The target is a DUF6894 family protein from Bradyrhizobium, possibly a single domain of it. Its sequence: CYSMPEPYFMRYFFHIEHDEAMSVDREGTEFATQLEADDYGARIASEIGMDDGDYTNSVVLVVDAKRQVVTRHPVYRRLSS

The site is a helical face running from Tyr40 to Asp51, with neighbouring strands and loops. The binder is an antibody Fv, starting from: VH: QVQLVQSGAEVKKPGASVKVSCKASGYGPIIVIMHWVRQAPGQGLEWIGKIIPLFGIAHFNQKFEDRATLTVDRSTSTVYMELSSLRSEDTAVYYCAKLPDEFGDYWGQGTTVTVSS VL: DIQMTQSPSSLSASVGDRVTITCRTSGNNSKNLAWYQQKPGKAPKLLIYNADNLADAVPSRFSGSGSGTDYTLTISSLQPEDFATYYCQHNYKGKVTFGGGTKVEIK

A model of the two together, with the target as the first chain:
């Protein structure tokens, strides 16, 4: 036997789609589960929505290592409640 | 919960630069936007700028645009603030922070930077 | 950019007093305003976010109100542990501004 099992993580990418432009996460982040990656995507959407009006109507895309969009999180400004 | 741990105190001469680190560690949400705030002795809070670590994109208070640099090392979850061309009025406690939303706020312990001749 | 005027710059009050601190912004805003308490040698502690939401574990004697350009922090019955400096903080179009601070001294 020549190889040992590699540690097993899934890498996810978090892009922000805004109008016709995209901010691209080139490095990605490893997560043990898709649920954890999706939770991180939701947190990005929340923090960006609270911080910068330039990202109003943006969408956070959670993308897996196979370049498939796993989930989408719309960015809403939550300051008018 | 997330902890923001900053590098230790610095003593610098006028004209030098200082680089302060802020490492996010512990259990909890990963910081999306990291802010830097300073407080000179006996003075109020002053915002320096912010960085979005995912993209390495920084925005600054206009006062600091020509002297401040924010960078990130995502592999260590560490953000750096560098301030160049130091003057005595740059003497302050420098904080990294996540500013408040429905998920709360987090502040580093502060880093004292002393600029003296 | 938004300028903020926080008043008063200092005050003295007795335990049990009602204390009001105000922040006025130079431009229209969106209630993205927070209030902090800071004691000497410590980082600021969040009291109020989004103008009127009480942060976790903050005593109910603290409340925030306001909209537009005028915001207030109220301490309904001042306690000895409320000796501190208070700051408002506004985030507008991605830029952050702090008020000048209000030092509260207990008689």
């Amino acid at each position: 036997c020549y190889s040992m099992p590699e540690p097993y993580f899934m890498r996810y990418f978090f892009h922000i789609e805004h109008d016709e432009a995209m901010s691209v996460d080139r490095e990605g982040t490893e997560f043990a589960t898709q649920l954890e990656a999706d939770d991180y995507g939701a947190r990005i959407a929340s923090e960006i929505g609270m911080d910068d009006g330039d990202y109003t109507n943006s969408v956070v895309l959670v993308v897996d290592a196979k370049r498939q969009v796993v989930t989408r999180h719309p960015v809403y400004r939550r300051l008018s409640s | 919960q997330v902890q923001l741990v900053q590098s230790g105190a610095e003593v610098k001469k006028p004209g030098a630069s200082v680089k302060v680190s802020c490492k996010a560690s512990g259990y909890g949400p990963i910081i999306v936007i990291m802010h830097w705030v300073r407080q000179a002795p006996g003075q109020g809070l002053e915002w320096i700028g912010k960085i979005i670590p995912l993209f390495g994109i920084a925005h600054f208070n206009q006062k600091f645009e020509d002297r401040a640099t924010l960078t990130v090392d995502r592999s260590t979850s560490t953000v750096y603030m560098e301030l160049s061309s130091l003057r005595s009025e740059d003497t302050a406690v420098y904080y990294c922070a996540k500013l408040p939303d429905e998920f709360g706020d987090y502040w580093g312990q502060g880093t004292t930077v002393t600029v003296s001749s | 950019d938004i300028q903020m005027t926080q008043s008063p710059s200092s005050l003295s009050a007795s335990v049990g007093d009602r204390v009001t601190i105000t922040c006025r912004t130079s431009g229209n805003n969106s209630k993205n305003l927070a209030w902090y308490q800071q004691k000497p040698g410590k980082a600021p502690k969040l009291l109020i976010y989004n103008a009127d939401n009480l942060a976790d574990a903050v005593p109910s004697r603290f409340s925030g109100s306001g909209s537009g350009t005028d915001y207030t922090l109220t301490i309904s019955s001042l306690q000895p542990e409320d000796f501190a400096t208070y700051y408002c903080q506004h985030n507008y179009k991605g830029k952050v501004t702090f008020g000048g601070g209000t030092k509260v001294e207990i008689k």

Numbering is sequential along each chain. Binder residues carry VH or VL, and unlabelled residues are the target's. All structures and binding effects here are computed, not measured. Each design is built on, and compared with, the best so far, called the parent.

## Design 1

How do VH I33E+F103T affect binding?

Prediction: Binding is greatly impaired.

In the parent, VH Ile33 packs against Ile48 and Asp51, while VH Phe103 grazes Arg43 and Ser46. The variant has no reliable pose. A carboxylate beside Asp51 is plausibly repulsive, though losing the aromatic ring may also matter.

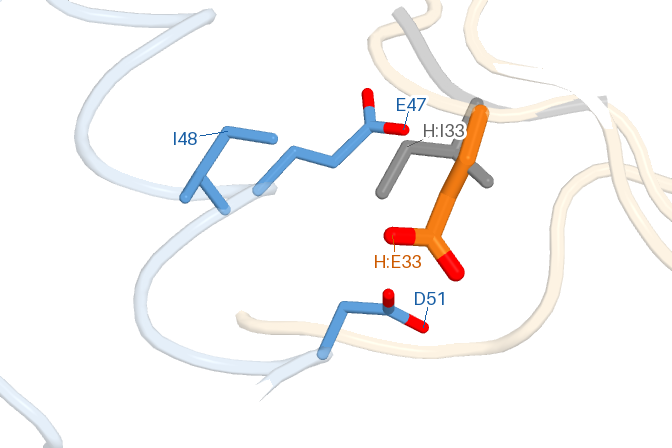
VH I33E laid onto the parent's pose near Glu47, Ile48 and Asp51, with the old side chain gray, the new one orange and target residues blue. Dashes in these pictures mark polar contacts in a single prediction; the description keeps to bonds found in a majority of the models.

## Design 2

True or false: VH P29R+D101L weaken binding.

Prediction: True, the variant binds less well.

VH Pro29 rests on Arg43, and VH Asp101 lies against Met50, close to the like-charged Glu47. No dependable pose emerges. Setting arginine beside Arg43 may cost more than removing the acid gains.

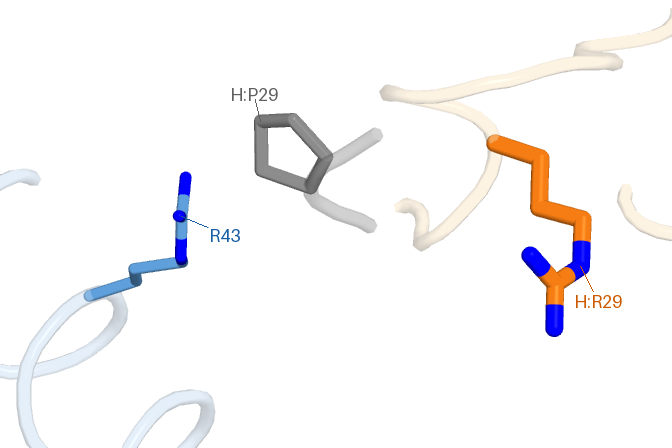
VH P29R laid onto the parent's pose near Arg43.

## Design 3

VH P29I + VL N91Y: good idea or bad idea for binding?

Prediction: Bad idea; binding drops sharply.

The mutations replace the proline on Arg43 and the CDR-L3 amide that hydrogen-bonds to Asp51. The model cannot place the variant confidently. Tyrosine may be too bulky to reproduce that bond.

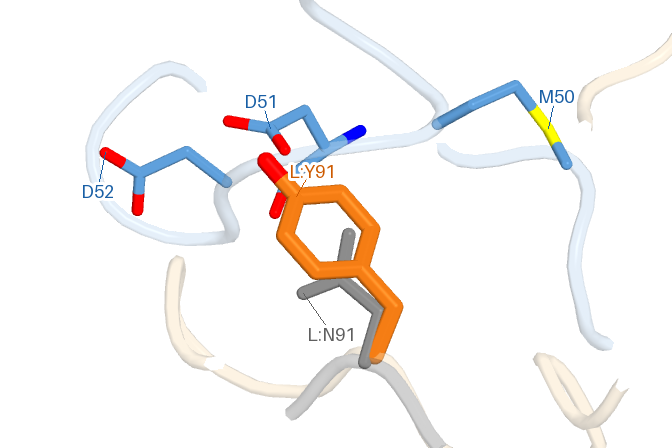
VL N91Y laid onto the parent's pose near Met50, Asp51 and Asp52.

## Design 4

Can VH P29L+I52T be regarded as beneficial?

Prediction: No, they are detrimental.

VH Pro29 again gives up its place on Arg43, and VH Ile52, which brushes Ile48, becomes smaller and more polar. The pose is uncertain, and the old contacts do not reveal which mutation is responsible.

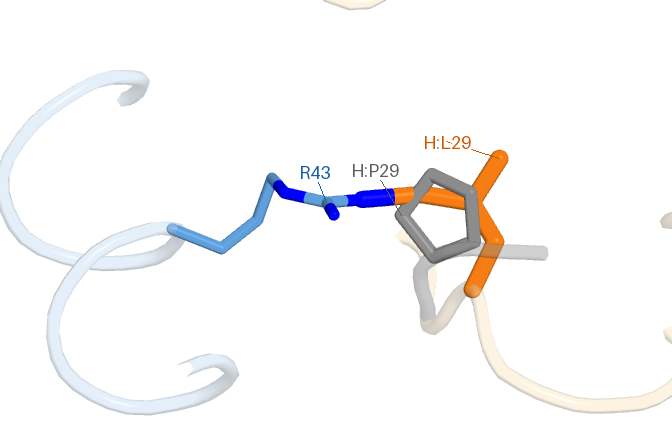
VH P29L near Arg43.

## Design 5

Will the VH V32I + VL Y92K variant bind worse?

Prediction: No, about equally.

VH Ile32 keeps valine's packing on Ile44, Glu47 and Ile48 and also reaches Tyr40, so the helix appears to accommodate an extra carbon. VL Lys92 just brushes Asp52, where tyrosine had no lasting contact. The parent stays.

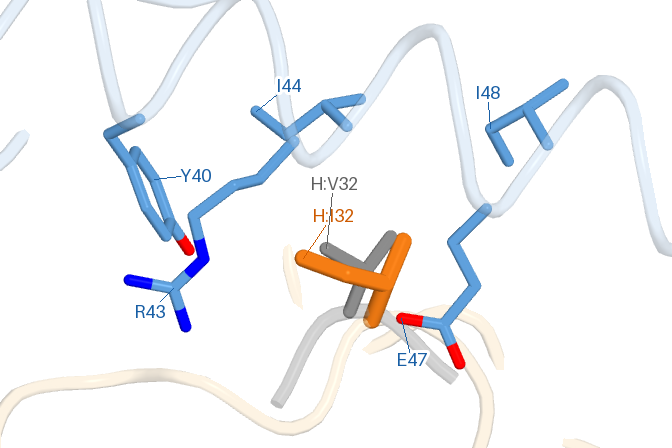
VH V32I near Tyr40, Arg43, Ile44, Glu47 and Ile48.

## Design 6

Is binding lost with VH P29D + VL N91D?

Prediction: Yes, it declines steeply.

No trustworthy pose results. Aspartate might have suited Arg43, on which VH Pro29 packs. At VL 91, however, it replaces a hydrogen-bond donor to Asp51 with a like charge, a plausible source of harm.

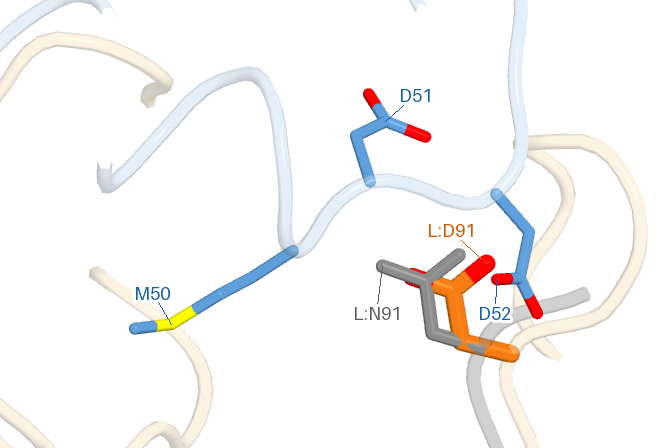
VL N91D near Met50, Asp51 and Asp52.

## Design 7

What do VH F55W + VL Y92E do to binding?

Prediction: Binding is greatly improved.

VH Phe55, in CDR-H2, packs on Ile16, Ser23, Val24 and Asp25. Tryptophan gives up Val24 but adds His15, Ile44 and Ile48, and hydrogen-bonds to the Phe14 backbone. Its larger ring spans strand and helix, and offers an NH that phenylalanine lacks.

VL Glu92 only grazes Asp52. Elsewhere, VL Gly94 gains a backbone hydrogen bond with Asp52, and VH Arg74 loses its salt bridge to Glu27. The contacts point toward tryptophan, but neither mutation is tested alone. Both carry forward in the new parent.

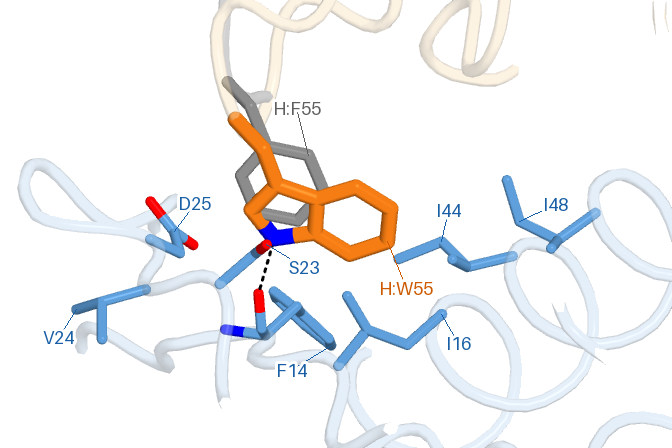
VH F55W near Phe14, Ile16, Ser23, Val24, Asp25, Ile44 and Ile48.

## Design 8

True or false: VH V32G+L99I reduce binding.

Prediction: True, binding is weaker.

Glycine at VH 32 abandons Ile44 and Ile48 and hardly reaches Glu47. VH 99 has no stable contact before or after. Lost hydrophobic packing probably outweighs gains elsewhere, including the restored bridge from VH Arg74 to Glu27.

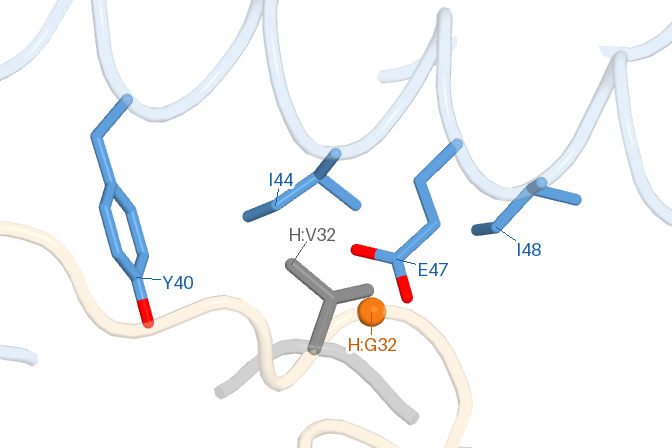
VH V32G near Tyr40, Ile44, Glu47 and Ile48.

## Design 9

Are VH P100T + VL K95R a good idea or a bad one?

Prediction: Neither, really. Binding holds steady.

Neither position engages the target consistently, before or after. VH Glu102 loses its hydrogen bond to Ser46 without evident cost. The parent stays.

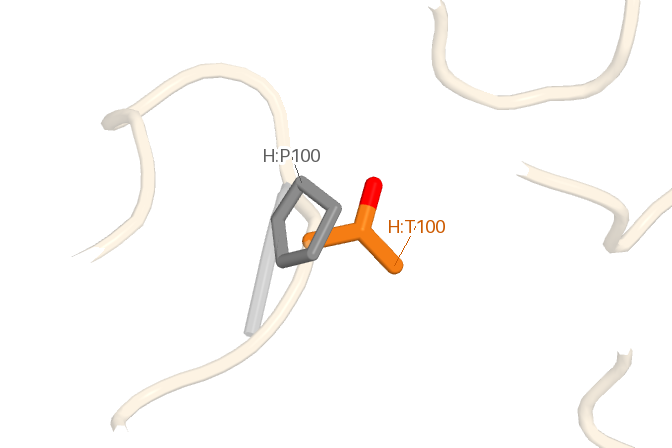
VH P100T, with no target residue close enough to draw.

## Design 10

Do VH V32W + VL N91D benefit engagement of the target?

Prediction: No, they are highly detrimental.

The variant cannot be placed reliably. Tryptophan may overcrowd the spot where VH Val32 meets Ile44, Glu47 and Ile48. VL Asn91 only lightly touches Met50, Asp51 and Asp52 in this parent, but aspartate there would still bring negative charge to an acidic patch.

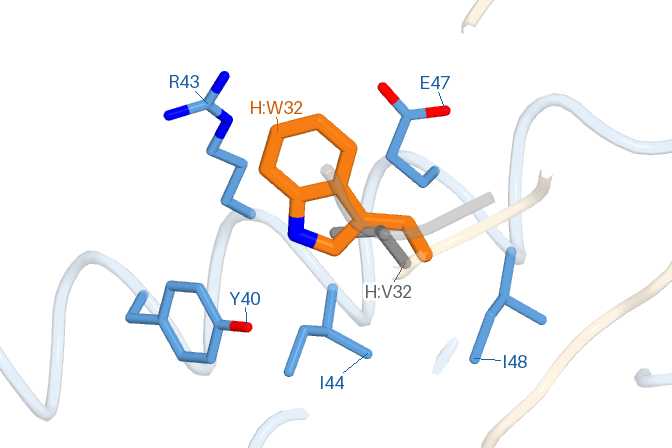
VH V32W near Tyr40, Arg43, Ile44, Glu47 and Ile48.

## Design 11

Is the VH K50H + VL E92R variant going to bind worse?

Prediction: Yes, worse.

VH Lys50 forms a salt bridge with Asp51 that the shorter, mostly neutral histidine does not replace. VL Arg92 merely skims Asp51 and Asp52, despite its complementary charge. Other contacts vanish too, including VH Ile33 on Asp51 and the VL Gly94 bond to Asp52. The missing lysine is the likelier cause.

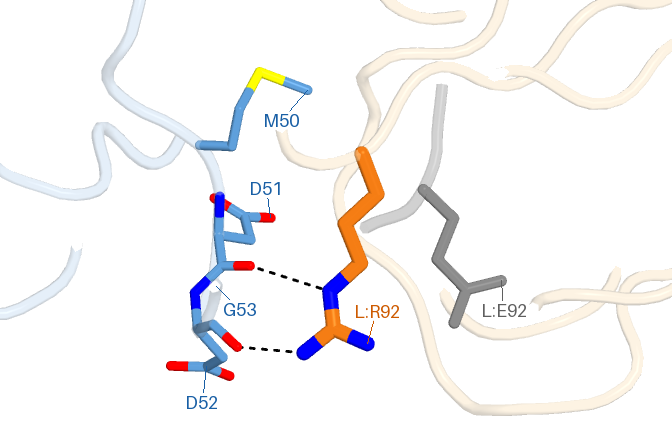
VL E92R near Met50, Asp51, Asp52 and Gly53.

## Design 12

Is binding lost with VH P29Q + VL S30F?

Prediction: No, it is preserved.

VH Gln29 grazes Arg43, just as proline does in this parent. VL Phe30 loses serine's faint contact with Arg77. Proline therefore seems dispensable here, which cautions against blaming its removal alone for earlier outcomes. The parent stays.

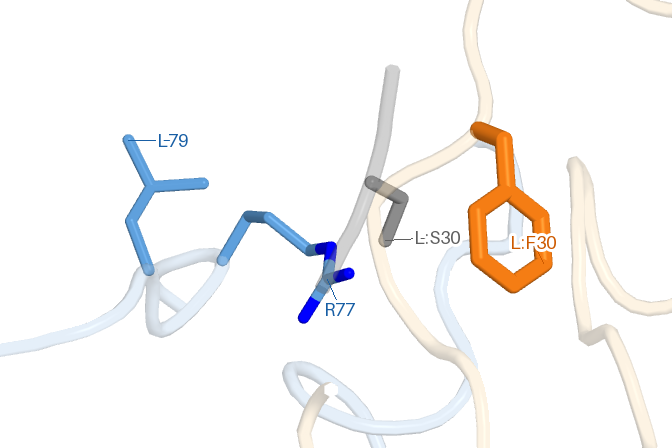
VL S30F near Arg77 and Leu79.

## Design 13

What is the binding outcome of VH K50S+L54P?

Prediction: Binding is severely impaired.

Serine cannot make the salt bridge from VH Lys50 to Asp51. Proline removes the leucine that packs on Ile44 and may distort CDR-H2 beside VH Trp55. With no credible pose, either or both could be responsible.

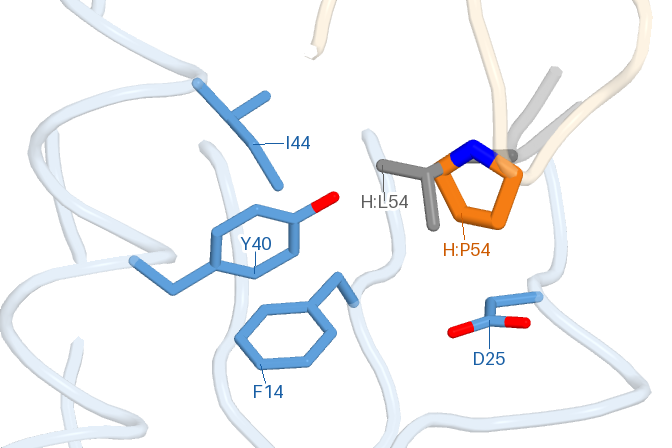
VH L54P near Phe14, Asp25, Tyr40 and Ile44.

## Design 14

True or false: with VH V32M + VL K93N, binding falls below the parent's.

Prediction: True, it falls.

VH Met32 keeps Ile44 and Glu47 and reaches Tyr40, but loses Ile48, which both valine and isoleucine cover. A compact, branched side chain may fit better. Meanwhile, the backbone of VL Lys93 hydrogen-bonds to Asp52, whereas asparagine only brushes Asp52 and Asp54. Both losses could contribute.

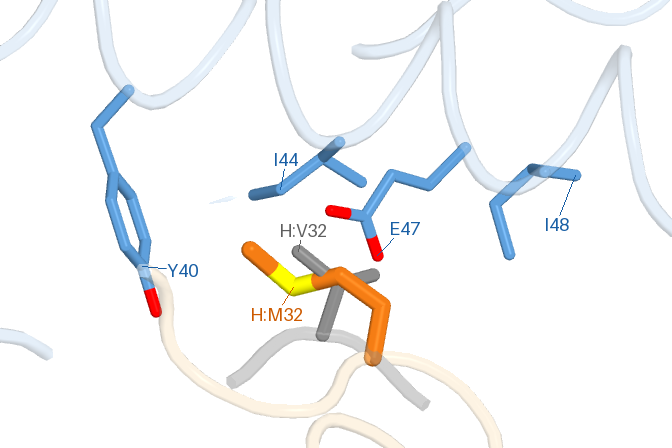
VH V32M near Tyr40, Ile44, Glu47 and Ile48.

## Design 15

VH W55T+K98Y: helpful or harmful for binding?

Prediction: Harmful; affinity drops steeply.

No convincing pose remains. Threonine is too small to reproduce the broad packing of VH Trp55 and its bond to Phe14. Replacing VH Lys98 removes a like charge near Arg43, but also a potential partner for Glu47.

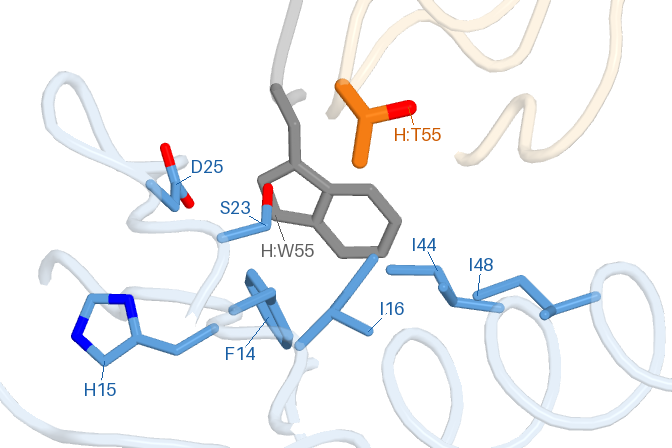
VH W55T near Phe14, His15, Ile16, Ser23, Asp25, Ile44 and Ile48.

## Design 16

Can VH E102G+D105N be considered beneficial?

Prediction: Yes, they are beneficial.

Glycine at VH 102 surrenders a hydrogen bond to Ser46 and a salt bridge with Arg78. VH 105 has no steady contact either way. Yet VH Lys98 gains a salt bridge with Glu47, VH Phe103 packs on Ser46, and VL Asn32 packs on Arg78.

Removing two acids may let CDR-H3 settle against this acidic helix, though their effects cannot be separated. Both mutations carry forward in the new parent.

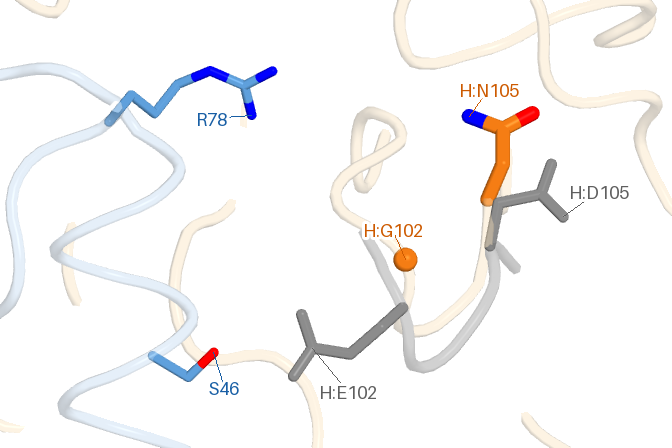
VH E102G+D105N near Ser46 and Arg78.

## Design 17

Will the VH I33V + VL G94S variant bind worse?

Prediction: No, about as well.

VH Val33 keeps Asp51 but loses Ile48. VL Ser94 trades glycine's backbone bonds with Asp51 and Asp52 for a hydrogen bond to Asp52. New contacts from VH Ile52 and VH His59 to Tyr55 may offset these losses and others at Arg43 and Arg78. The parent stays.

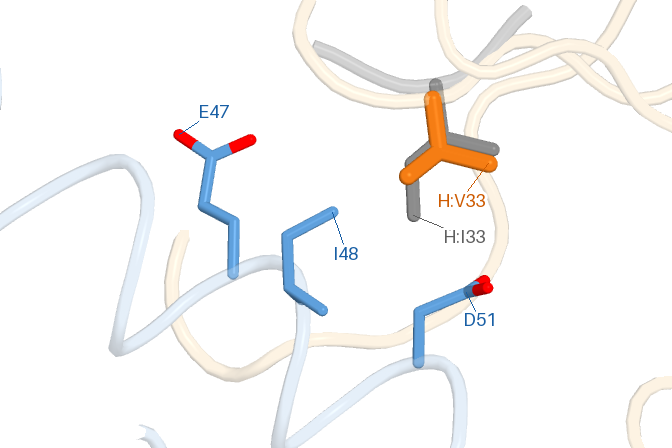
VH I33V near Glu47, Ile48 and Asp51.

## Design 18

Is binding lost with VH I33M + VL G94T?

Prediction: Yes, it declines.

VH Met33 keeps Asp51 and loses Ile48. VL Thr94 retains the backbone bond with Asp52 and packs on Gly53, but loses the bond with Asp51. Similar losses are tolerated in Design 17, so the cause may lie elsewhere: VH Ile52 leaves Ile48, and VH Trp55 loses its Phe14 bond and Asp25 packing. New hydrogen bonds from VH Tyr27 to Arg43 and Glu47 apparently do not compensate.

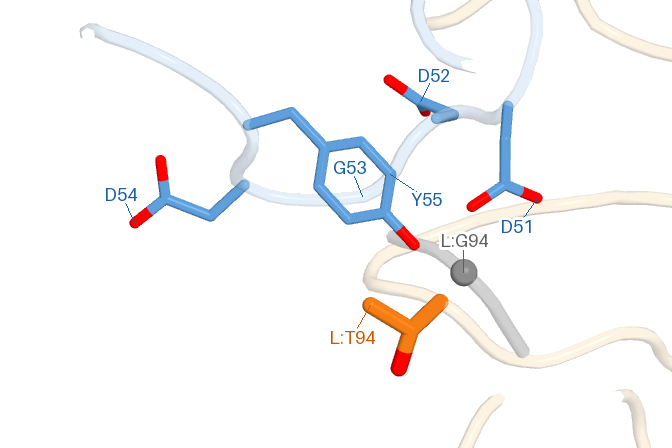
VL G94T near Asp51, Asp52, Gly53, Asp54 and Tyr55.

## What the target wants

Design 16 is the best overall, carrying VH F55W+E102G+D105N and VL Y92E, and is predicted to bind far better than the start. Its sequence: VH: QVQLVQSGAEVKKPGASVKVSCKASGYGPIIVIMHWVRQAPGQGLEWIGKIIPLWGIAHFNQKFEDRATLTVDRSTSTVYMELSSLRSEDTAVYYCAKLPDGFGNYWGQGTTVTVSS VL: DIQMTQSPSSLSASVGDRVTITCRTSGNNSKNLAWYQQKPGKAPKLLIYNADNLADAVPSRFSGSGSGTDYTLTISSLQPEDFATYYCQHNEKGKVTFGGGTKVEIK

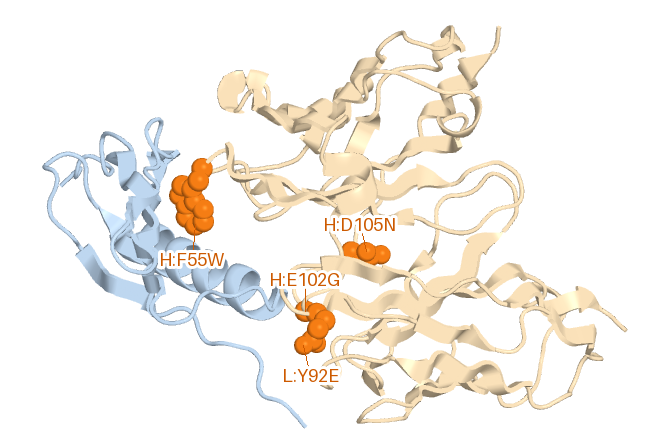
The final complex, with the target pale blue, the binder pale orange and side chains that differ from the start as orange spheres.

Because mutations come in pairs, individual preferences are inferred. The predictions favor tryptophan at VH 55, bridging Ile16 and the Ile44/Ile48 patch while bonding to the Phe14 backbone. Around it, they favor aliphatic side chains: valine or isoleucine at VH 32 and 33, isoleucine at VH 52 and leucine at VH 54.

The target's acids are best met by positive or hydrogen-bonding partners: VH Lys50 and VL Asn91 for Asp51, VH Lys98 for Glu47, and VH Arg74 for Asp25. Glycine or serine at VL 94 suits the Asp51/Asp52 stretch, and a less acidic CDR-H3 is favored even at the cost of a salt bridge.

The predictions argue against acids at VH 33 or VL 91, removing VH Lys50, shrinking VH Trp55, and placing glycine or long or bulky side chains at VH 32.